Side-chain substitutions in a nanobody directed at a staphylococcal DUF1413 domain

The chemical problem at this site is one of mixed polarity: on neighbouring helices and strands, nonpolar side chains lie among acids, bases and exposed backbone, and a binder must accommodate them all. The target is a DUF1413 domain-containing protein from Staphylococcus, and the binder is a 123-residue nanobody. All structures and outcomes described here come from computation, not experiment.

Target sequence: MIKLNQVIKEALKKKTGDRFEIKELFNSDDWEKETPQHRKDLGKEFVDYVENSKDFNLIYRKSDNHKVYERL

Starting nanobody: QVQLQESGGGLVQAGGSLRLTCALSERPSRSGILGWFRQPPGKEREFVASLNLKKGITHYTDSVKGRFTISRDNAENTLYLQMNSLKTEDTAVYYCAAFEIPRGSGGDDYDYWGQGTQVTVSS

Folding the sequences together gives this model.
Amino acid sequence: MIKLNQVIKEALKKKTGDRFEIKELFNSDDWEKETPQHRKDLGKEFVDYVENSKDFNLIYRKSDNHKVYERL
Amino acid sequence: QVQLQESGGGLVQAGGSLRLTCALSERPSRSGILGWFRQPPGKEREFVASLNLKKGITHYTDSVKGRFTISRDNAENTLYLQMNSLKTEDTAVYYCAAFEIPRGSGGDDYDYWGQGTQVTVSS
């Protein structure tokens, strides 16, 4: 089960100016094994972390509700 | 509920400029993203520019970087998109949007969209 601290750890590996979505931080097989509810919960946890952090910025939300972030 | 209304679109020759305006019905709270999107003919709506209200950080899609500027006037509750050096590829319906970022809440109903304004760039 992917946890918030793993999302943060992988996101911090991005270079300044890189754009990413949470699912891109993990192997697609590992990401797709998570339940839809768990992926939704991770999304809510990560955006809250991002908005209180100096490491990342939320750029926008796509039409499928996935969020695009930037490494600062 | 925030209501958004775009204006300032029109017909312009390539190389010209337009300034789009988005009037918001309420002052946005301290958290959220204001943005501009566009839908070119026959294509899906795509991201153009955004402004993070809390952090003051702006972003642009690569094709408009250096030509477009997103800005905001808090006193008038207004979001702008200054579009310079317009190209025919910029022809689209332009939408402004507001995304609230609620802490700890789920769901997808915190998006507010305008009705769009047509920008047509002729060669």
């Amino acid at each position: 089960m992917i946890k918030l601290n793993q999302v943060i750890k992988e996101a911090l590996k991005k270079k300044t100016g890189d754009r990413f979505e949470i699912k891109e931080l993990f192997n697609s097989d590992d990401w797709e094994k998570e339940t839809p509810q768990h992926r939704k919960d991770l999304g809510k946890e990560f955006v809250d972390y991002v908005e209180n952090s100096k490491d990342f910025n939320l750029i926008y939300r796509k039409s499928d509700n996935h969020k695009v972030y930037e490494r600062l | 509920q925030v209501q958004l209304q775009e204006s300032g679109g029109g017909l312009v020759q390539a190389g010209g400029s337009l300034r789009l305006t988005c009037a918001l019905s309420e002052r946005p709270s301290r958290s959220g993203i204001l943005g501009w999107f566009r839908q070119p003919p026959g294509k899906e709506r795509e991201f153009v520019a955004s402004l993070n209200l809390k952090k003051g950080i702006t972003h642009y899609t690569d094709s408009v970087k250096g030509r477009f500027t997103i800005s905001r006037d808090n006193a008038e509750n207004t979001l702008y998109l200054q579009m310079n050096s317009l190209k025919t590829e910029d022809t689209a319906v332009y939408y402004c949007a507001a995304f609230e970022i609620p802490r700890g809440s789920g769901g997808d109903d915190y998006d507010y969209w305008g009705q769009g304004t047509q920008v047509t760039v002729s060669s």

Numbering is sequential along each chain and follows no antibody scheme. Substitutions are always in the binder. Each mutant is built on, and compared with, the parent sequence, meaning the best design up to that point.

The first mutant is Ser50→Arg/Ile57→Leu/Arg103→Gly. In CDR2, Ser50 hydrogen-bonds to the backbone of target Ile59 and Ile57 rests on target Asn57 and Leu72; in CDR3, Arg103 grazes target Asp48. Predicted affinity falls sharply relative to the parent sequence. No reliable pose emerges, but arginine may be too large for the place serine occupies against the strand.

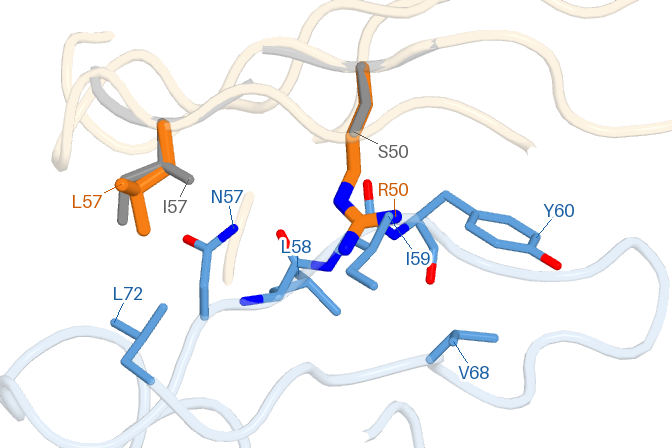
Ser50→Arg/Ile57→Leu laid onto the parent pose near target Asn57, Ile59 and Leu72, with old side chains gray, new ones orange and target residues blue. These views use one predicted model apiece and draw its polar contacts as dashes; the text counts only contacts that most of the models share.

In Lys55→Ser/Phe99→Asp/Arg103→Gln, the original Lys55 hydrogen-bonds to the backbone of target Val50, Ser53 and Phe56, while Phe99 and Arg103 brush target Arg61 and Asp48, respectively. This mutant is predicted to perform far worse than the parent. Its placement is uncertain. Serine is probably too short to reach the backbone groups that lysine engages.

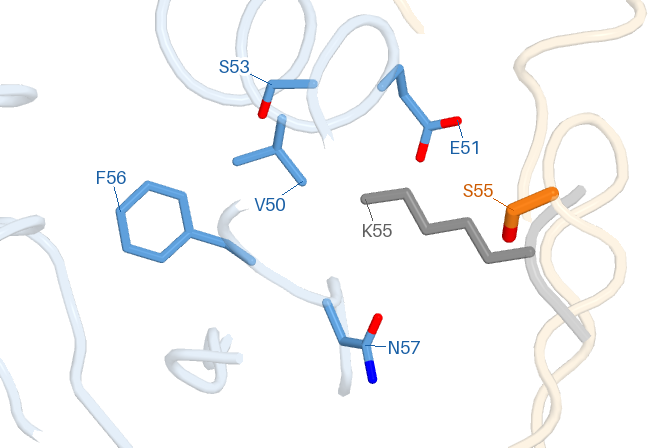
Lys55→Ser with target Val50, Ser53 and Phe56.

Ile57→Arg/Asp111→Tyr replaces the isoleucine on target Asn57 and Leu72 and an aspartate that forms a salt bridge with target Arg61. In short, the prediction is better binding, and this mutant becomes the parent sequence. Arg57 keeps the isoleucine's packing and adds a salt bridge to target Glu70. Tyr111 lies against target Arg61 and hydrogen-bonds to its backbone, and binder Phe99 now packs on target Leu58 and Arg61. Both new residues combine nonpolar surface with a polar tip, which plausibly suits this mixed site.

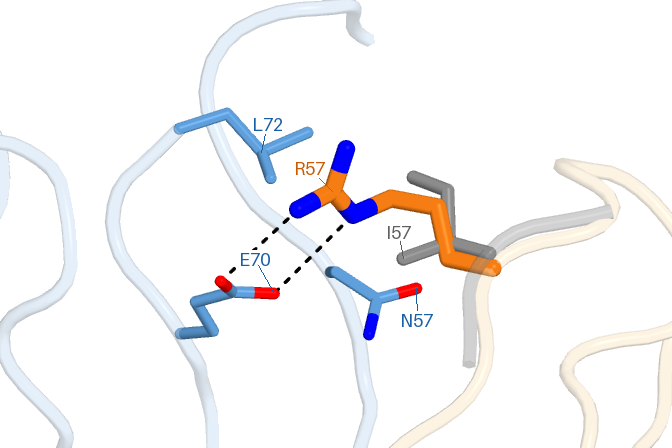
Ile57→Arg with target Asn57, Glu70 and Leu72.

Asn52→Ile/Lys55→Tyr/His59→Asn alters a set of CDR2 hydrogen bonders: Asn52 bonds to target Glu51, Asn57 and the Leu58 backbone, Lys55 to the target backbone around Ser53, and His59 to target Glu70. The computed outcome is a large loss of binding. The complex cannot be modelled with confidence, possibly because isoleucine and tyrosine cannot reproduce the polar network.

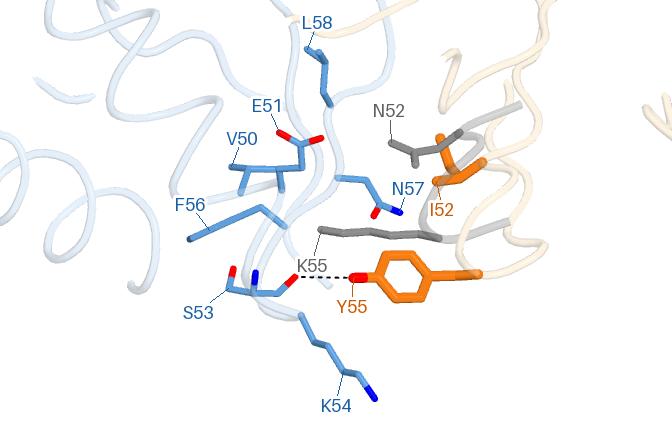
Lys55→Tyr/Asn52→Ile with target Val50, Glu51, Ser53, Phe56, Asn57 and Leu58.

In Ile33→Phe/Ile101→Gly/Tyr110→Gly, the outgoing Ile33 of CDR1 contacts target Leu58 and Ile59, Ile101 covers target Val47 and Glu51, and Tyr110 skims target Arg61. The combination appears strongly detrimental to predicted binding. Phe33 reaches target Leu58, Tyr60 and Arg61, but neither glycine makes a stable contact, and binder Asp108 loses its salt bridge to target Lys44. The glycines likely uncover the helix and loosen CDR3.

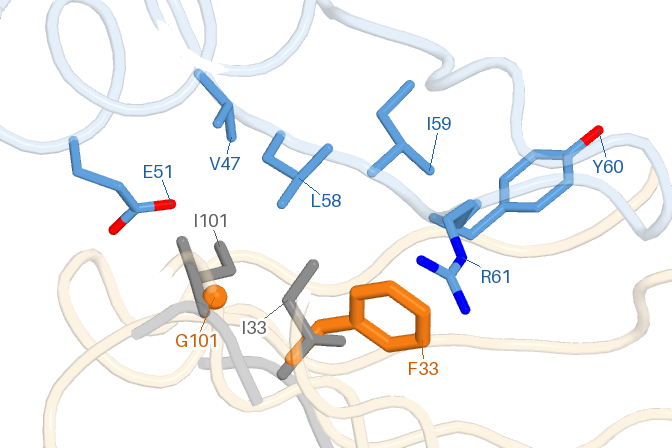
Ile33→Phe/Ile101→Gly with target Val47, Glu51, Leu58, Tyr60 and Arg61.

Arg57→Lys/Gly107→Asp changes the partner of target Glu70 and a glycine at the fringe of target Lys44. Modelled affinity drops far below that of the parent. Lys57 still packs on target Asn57 and Leu72 but misses Glu70, and Asp107 makes only a marginal contact with target Lys44. Positive charge alone seems insufficient at position 57, although losing a flexible glycine may also matter.

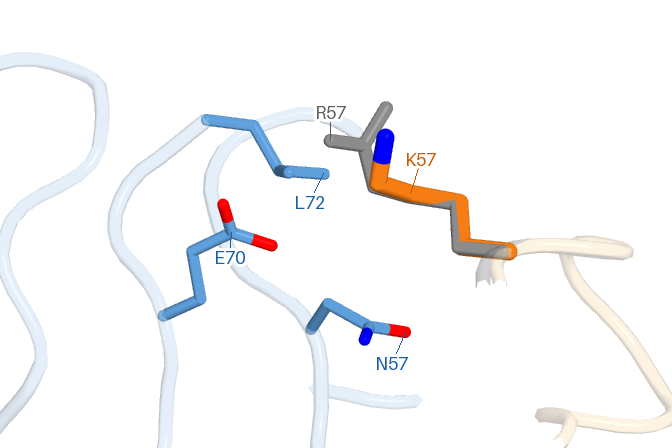
Arg57→Lys with target Asn57, Glu70 and Leu72.

Ile33→Val/Phe99→Leu/Ile101→Trp rearranges nonpolar residues: Ile33 lies on target Leu58 and Ile59, Phe99 on target Leu58, Arg61 and Lys67, and Ile101 on target Val47 and Glu51. The mutant is predicted to perform far better than the parent and replaces it. Trp101 spans target Val47 and Leu58, Val33 retains Leu58, and Leu99 makes only light contact. Target Glu51 gains a hydrogen bond from binder Ser31 and a salt bridge from binder Lys54. The smaller residues may make room for the indole to cover the hydrophobic patch, though the individual contributions are not separated.

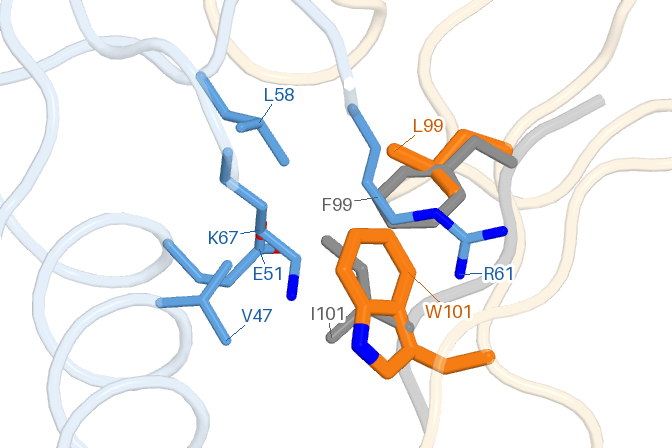
Ile101→Trp/Phe99→Leu with target Val47, Glu51, Leu58, Arg61 and Lys67.

In Ser50→Val/Lys54→Arg/Lys55→Ile, the original Ser50 and Lys55 bond to the target backbone, and Lys54 engages target Glu51 and Asn52. The short answer is that binding is expected to be much worse. Arg54 pairs with target Glu51 and takes over the backbone bonds of Lys55, while Ile55 rests on target Asn57 and Leu72. Val50 touches target Ile59 without a hydrogen bond, and binder Phe47 loses that residue. The missing hydroxyl and a rearranged CDR2 are plausible causes.

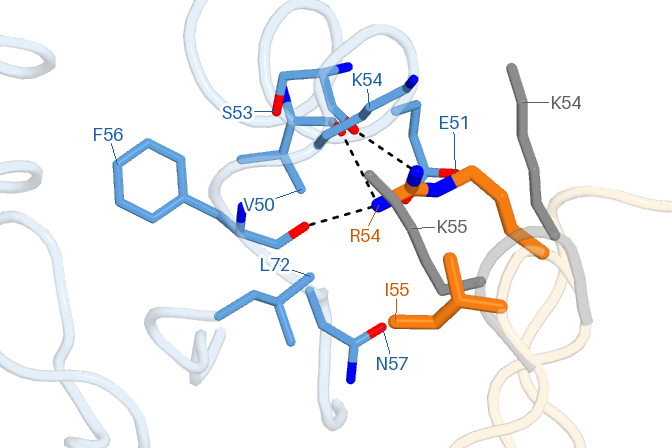
Lys54→Arg/Lys55→Ile with target Val50, Glu51, Ser53, Phe56, Asn57 and Leu72.

Leu99→Phe/Tyr111→Ile exchanges a leucine in light contact with target Leu58 and Arg61 and the tyrosine bonded to the Arg61 backbone. The result is a large predicted loss of binding. Phe99 recovers its earlier packing, but Ile111 only rests on target Arg61. Binder Asp109 also loses its backbone bond there, and binder Ser31 and Lys54 lose their hydrogen bond and salt bridge to target Glu51. Added packing apparently does not make up for these polar contacts.

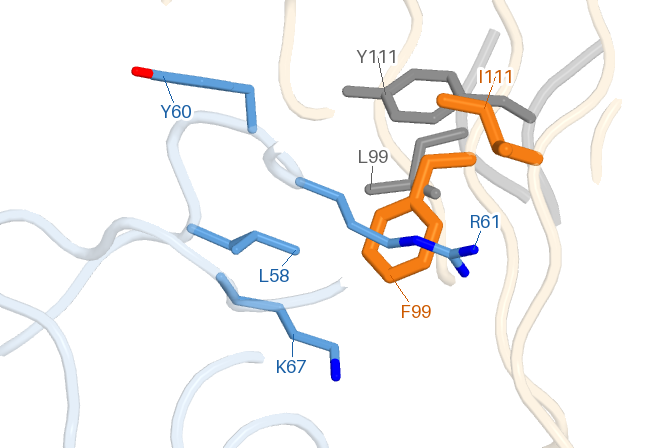
Leu99→Phe/Tyr111→Ile with target Leu58, Tyr60, Arg61 and Lys67.

Asp109→Tyr/Tyr111→Ser alters the same tyrosine and an aspartate that forms salt bridges with target Arg61 and Lys67. In the model, the pair appears highly detrimental to binding. Tyr109 packs on both basic residues without complementing their charge, and Ser111 hydrogen-bonds to target Arg61 but no longer packs on it. This basic patch probably needs an acid as well as a covering side chain.

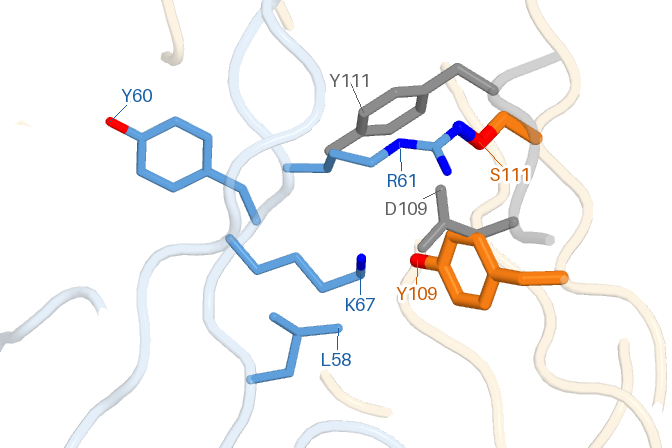
Asp109→Tyr/Tyr111→Ser with target Arg61 and Lys67.

In Ser50→Lys/Leu99→Phe/Gly106→Ser, the outgoing serine bonds to the backbone of target Ile59, the leucine brushes target Leu58 and Arg61, and the glycine borders target Lys44. Computed affinity falls steeply. No dependable pose is found, as with arginine at position 50, which again suggests little room for a long, charged side chain.

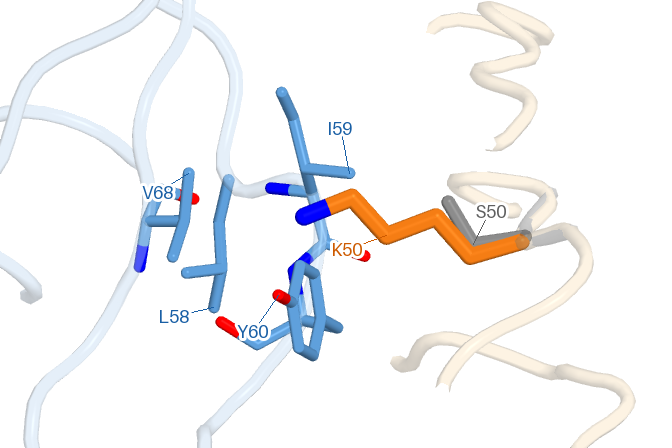
Ser50→Lys laid onto the parent pose near target Leu58, Ile59, Tyr60 and Val68.

Asp109→Glu/Tyr110→Phe changes the acid paired with target Arg61 and Lys67 and a tyrosine at the edge of Arg61. The mutant is predicted to perform on par with the parent, which is retained. Glu109 preserves the salt bridges and backbone bond, and Phe110 remains peripheral. Charge seems to matter more than length at position 109.

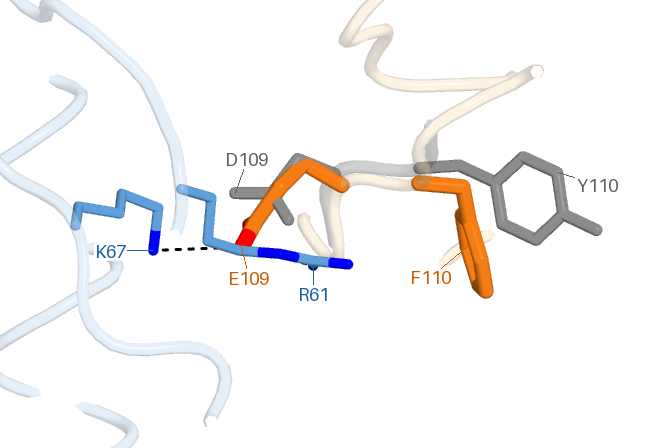
Asp109→Glu/Tyr110→Phe with target Arg61 and Lys67.

In His59→Phe/Glu100→Leu/Tyr110→Ile, the original histidine packs on target Ile59 and Glu70 and hydrogen-bonds to the latter; Glu100 has no stable contact, and Tyr110 only skims target Arg61. In brief, better binding is predicted, and all three substitutions pass into the parent sequence. Phe59 gives up the hydrogen bond but extends its packing to target Arg19, while Leu100 and Ile110 contribute little direct contact. Binder Asn52 gains a bond to target Glu51 and loses one to the Leu58 backbone. Broader coverage by the ring is a likely reason, although indirect effects within CDR3 cannot be excluded.

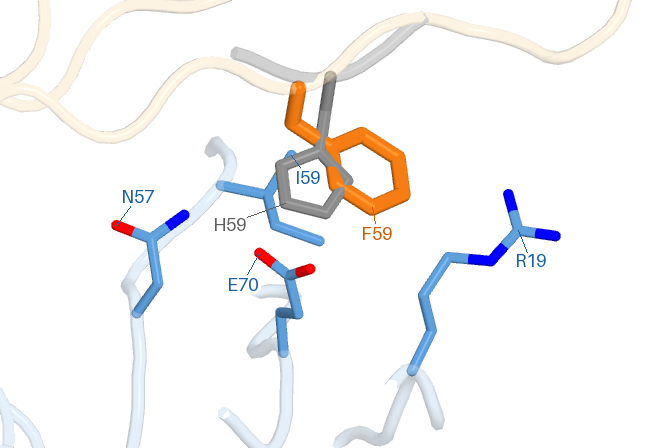
His59→Phe with target Arg19, Ile59 and Glu70.

Arg57→Tyr/Asp108→Ser/Tyr111→Trp replaces the salt-bridge partners of target Glu70 and Lys44, along with the tyrosine on target Arg61. The modelled outcome is a large loss of binding. Tyr57 keeps the packing at its position, Ser108 scarcely reaches target Lys44, and Trp111 retains the backbone bond while also touching target Tyr60. The lost ion pairs offer the simplest explanation.

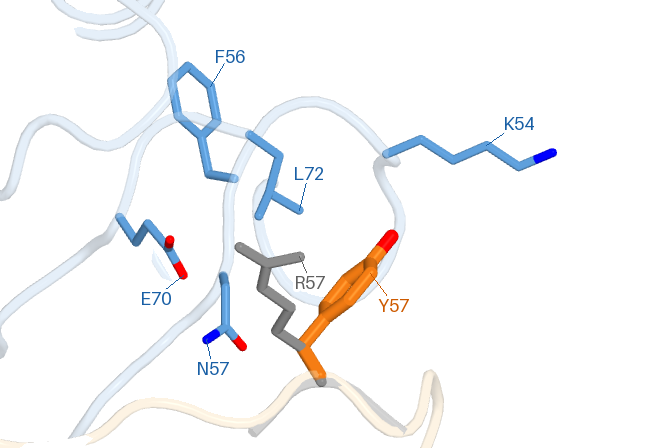
Arg57→Tyr with target Asn57, Glu70 and Leu72.

In Gly32→Asn/Asn52→Asp/Phe59→Arg, the outgoing glycine borders target Glu51, the asparagine bonds to target Glu51 and Asn57, and the phenylalanine covers target Arg19, Ile59 and Glu70. These substitutions appear severely detrimental to predicted binding. The pose is unresolved, but charge repulsion is conceivable, since Asp52 would face target Glu51 and Arg59 would approach target Arg19.

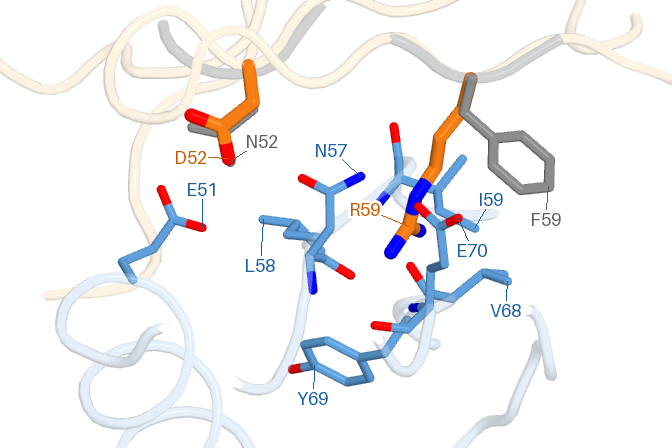
Phe59→Arg/Asn52→Asp laid onto the parent pose near target Glu51, Asn57, Ile59 and Glu70.

Lys55→Leu/Phe59→Val/Trp101→Tyr changes the lysine bonded to the target backbone, the ring over target Ile59 and the indole on target Val47. Predicted affinity falls relative to the parent. Leu55 only packs on target Asn57, Val59 keeps just target Ile59, and Tyr101 touches its surroundings lightly. Lost hydrogen bonds and reduced coverage probably both contribute.

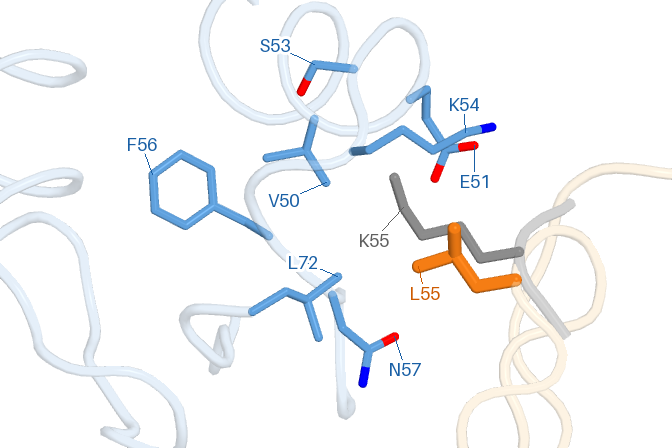
Lys55→Leu with target Val50, Ser53, Phe56 and Asn57.

In Phe59→His/Leu99→Ser, the outgoing phenylalanine lies on target Arg19, Ile59 and Glu70, and the leucine now packs on target Arg61. The mutant is expected to perform far worse than the parent. His59 regains its bond to target Glu70 but leaves Arg19, Ser99 hardly contacts target Arg61, and binder Phe47 loses target Ile59. Because histidine was tolerated in earlier parents, losing nonpolar bulk at position 99 may account for part of the decline.

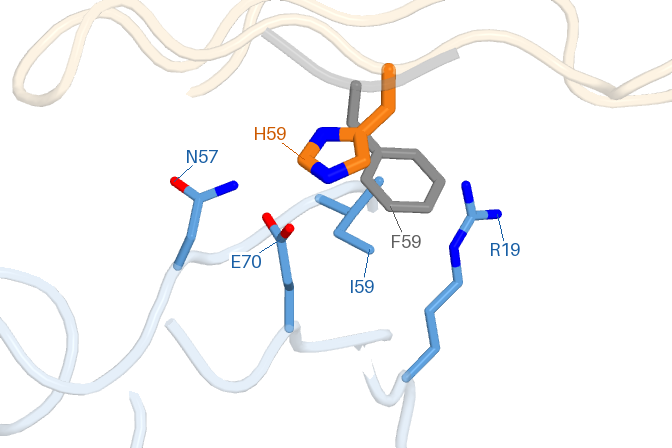
Phe59→His with target Arg19, Ile59 and Glu70.

The best design overall carries Ile33→Val/Ile57→Arg/His59→Phe/Phe99→Leu/Glu100→Leu/Ile101→Trp/Tyr110→Ile/Asp111→Tyr. It is predicted to bind far better than the starting nanobody, and its interface is modelled with confidence.

Final nanobody: QVQLQESGGGLVQAGGSLRLTCALSERPSRSGVLGWFRQPPGKEREFVASLNLKKGRTFYTDSVKGRFTISRDNAENTLYLQMNSLKTEDTAVYYCAALLWPRGSGGDDIYYWGQGTQVTVSS

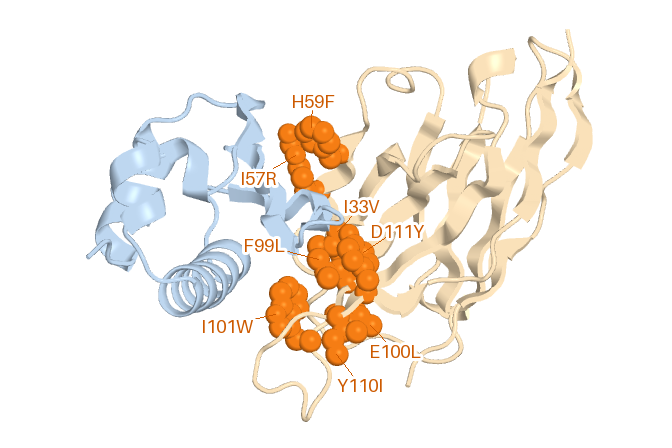
The whole final complex, with the target pale blue, the binder pale orange and side chains that differ from the start as orange spheres.

Although no substitution was tested alone, the predictions favor a polar CDR2: a small hydroxyl at binder position 50 for the target Ile59 backbone, a neutral amide at 52 for target Glu51 and Asn57, lysines at 54 and 55 for the backbone at the helix end, and arginine at 57 for target Glu70. For nonpolar coverage, they favor tryptophan at binder position 101 over target Val47, modest aliphatic residues at 33 and 99, and phenylalanine at 59 over target Ile59, with framework Phe37 and Phe47 on target Tyr60. The target's basic residues are best met by acids at binder positions 108, for Lys44, and 109, for Arg61 and Lys67, with tyrosine at 111 along Arg61. The predictions disfavor long basic residues at binder position 50, glycine at 101, polar residues at 99, and trading CDR2 hydrogen bonds or the salt bridges at 57, 108 and 109 for packing alone.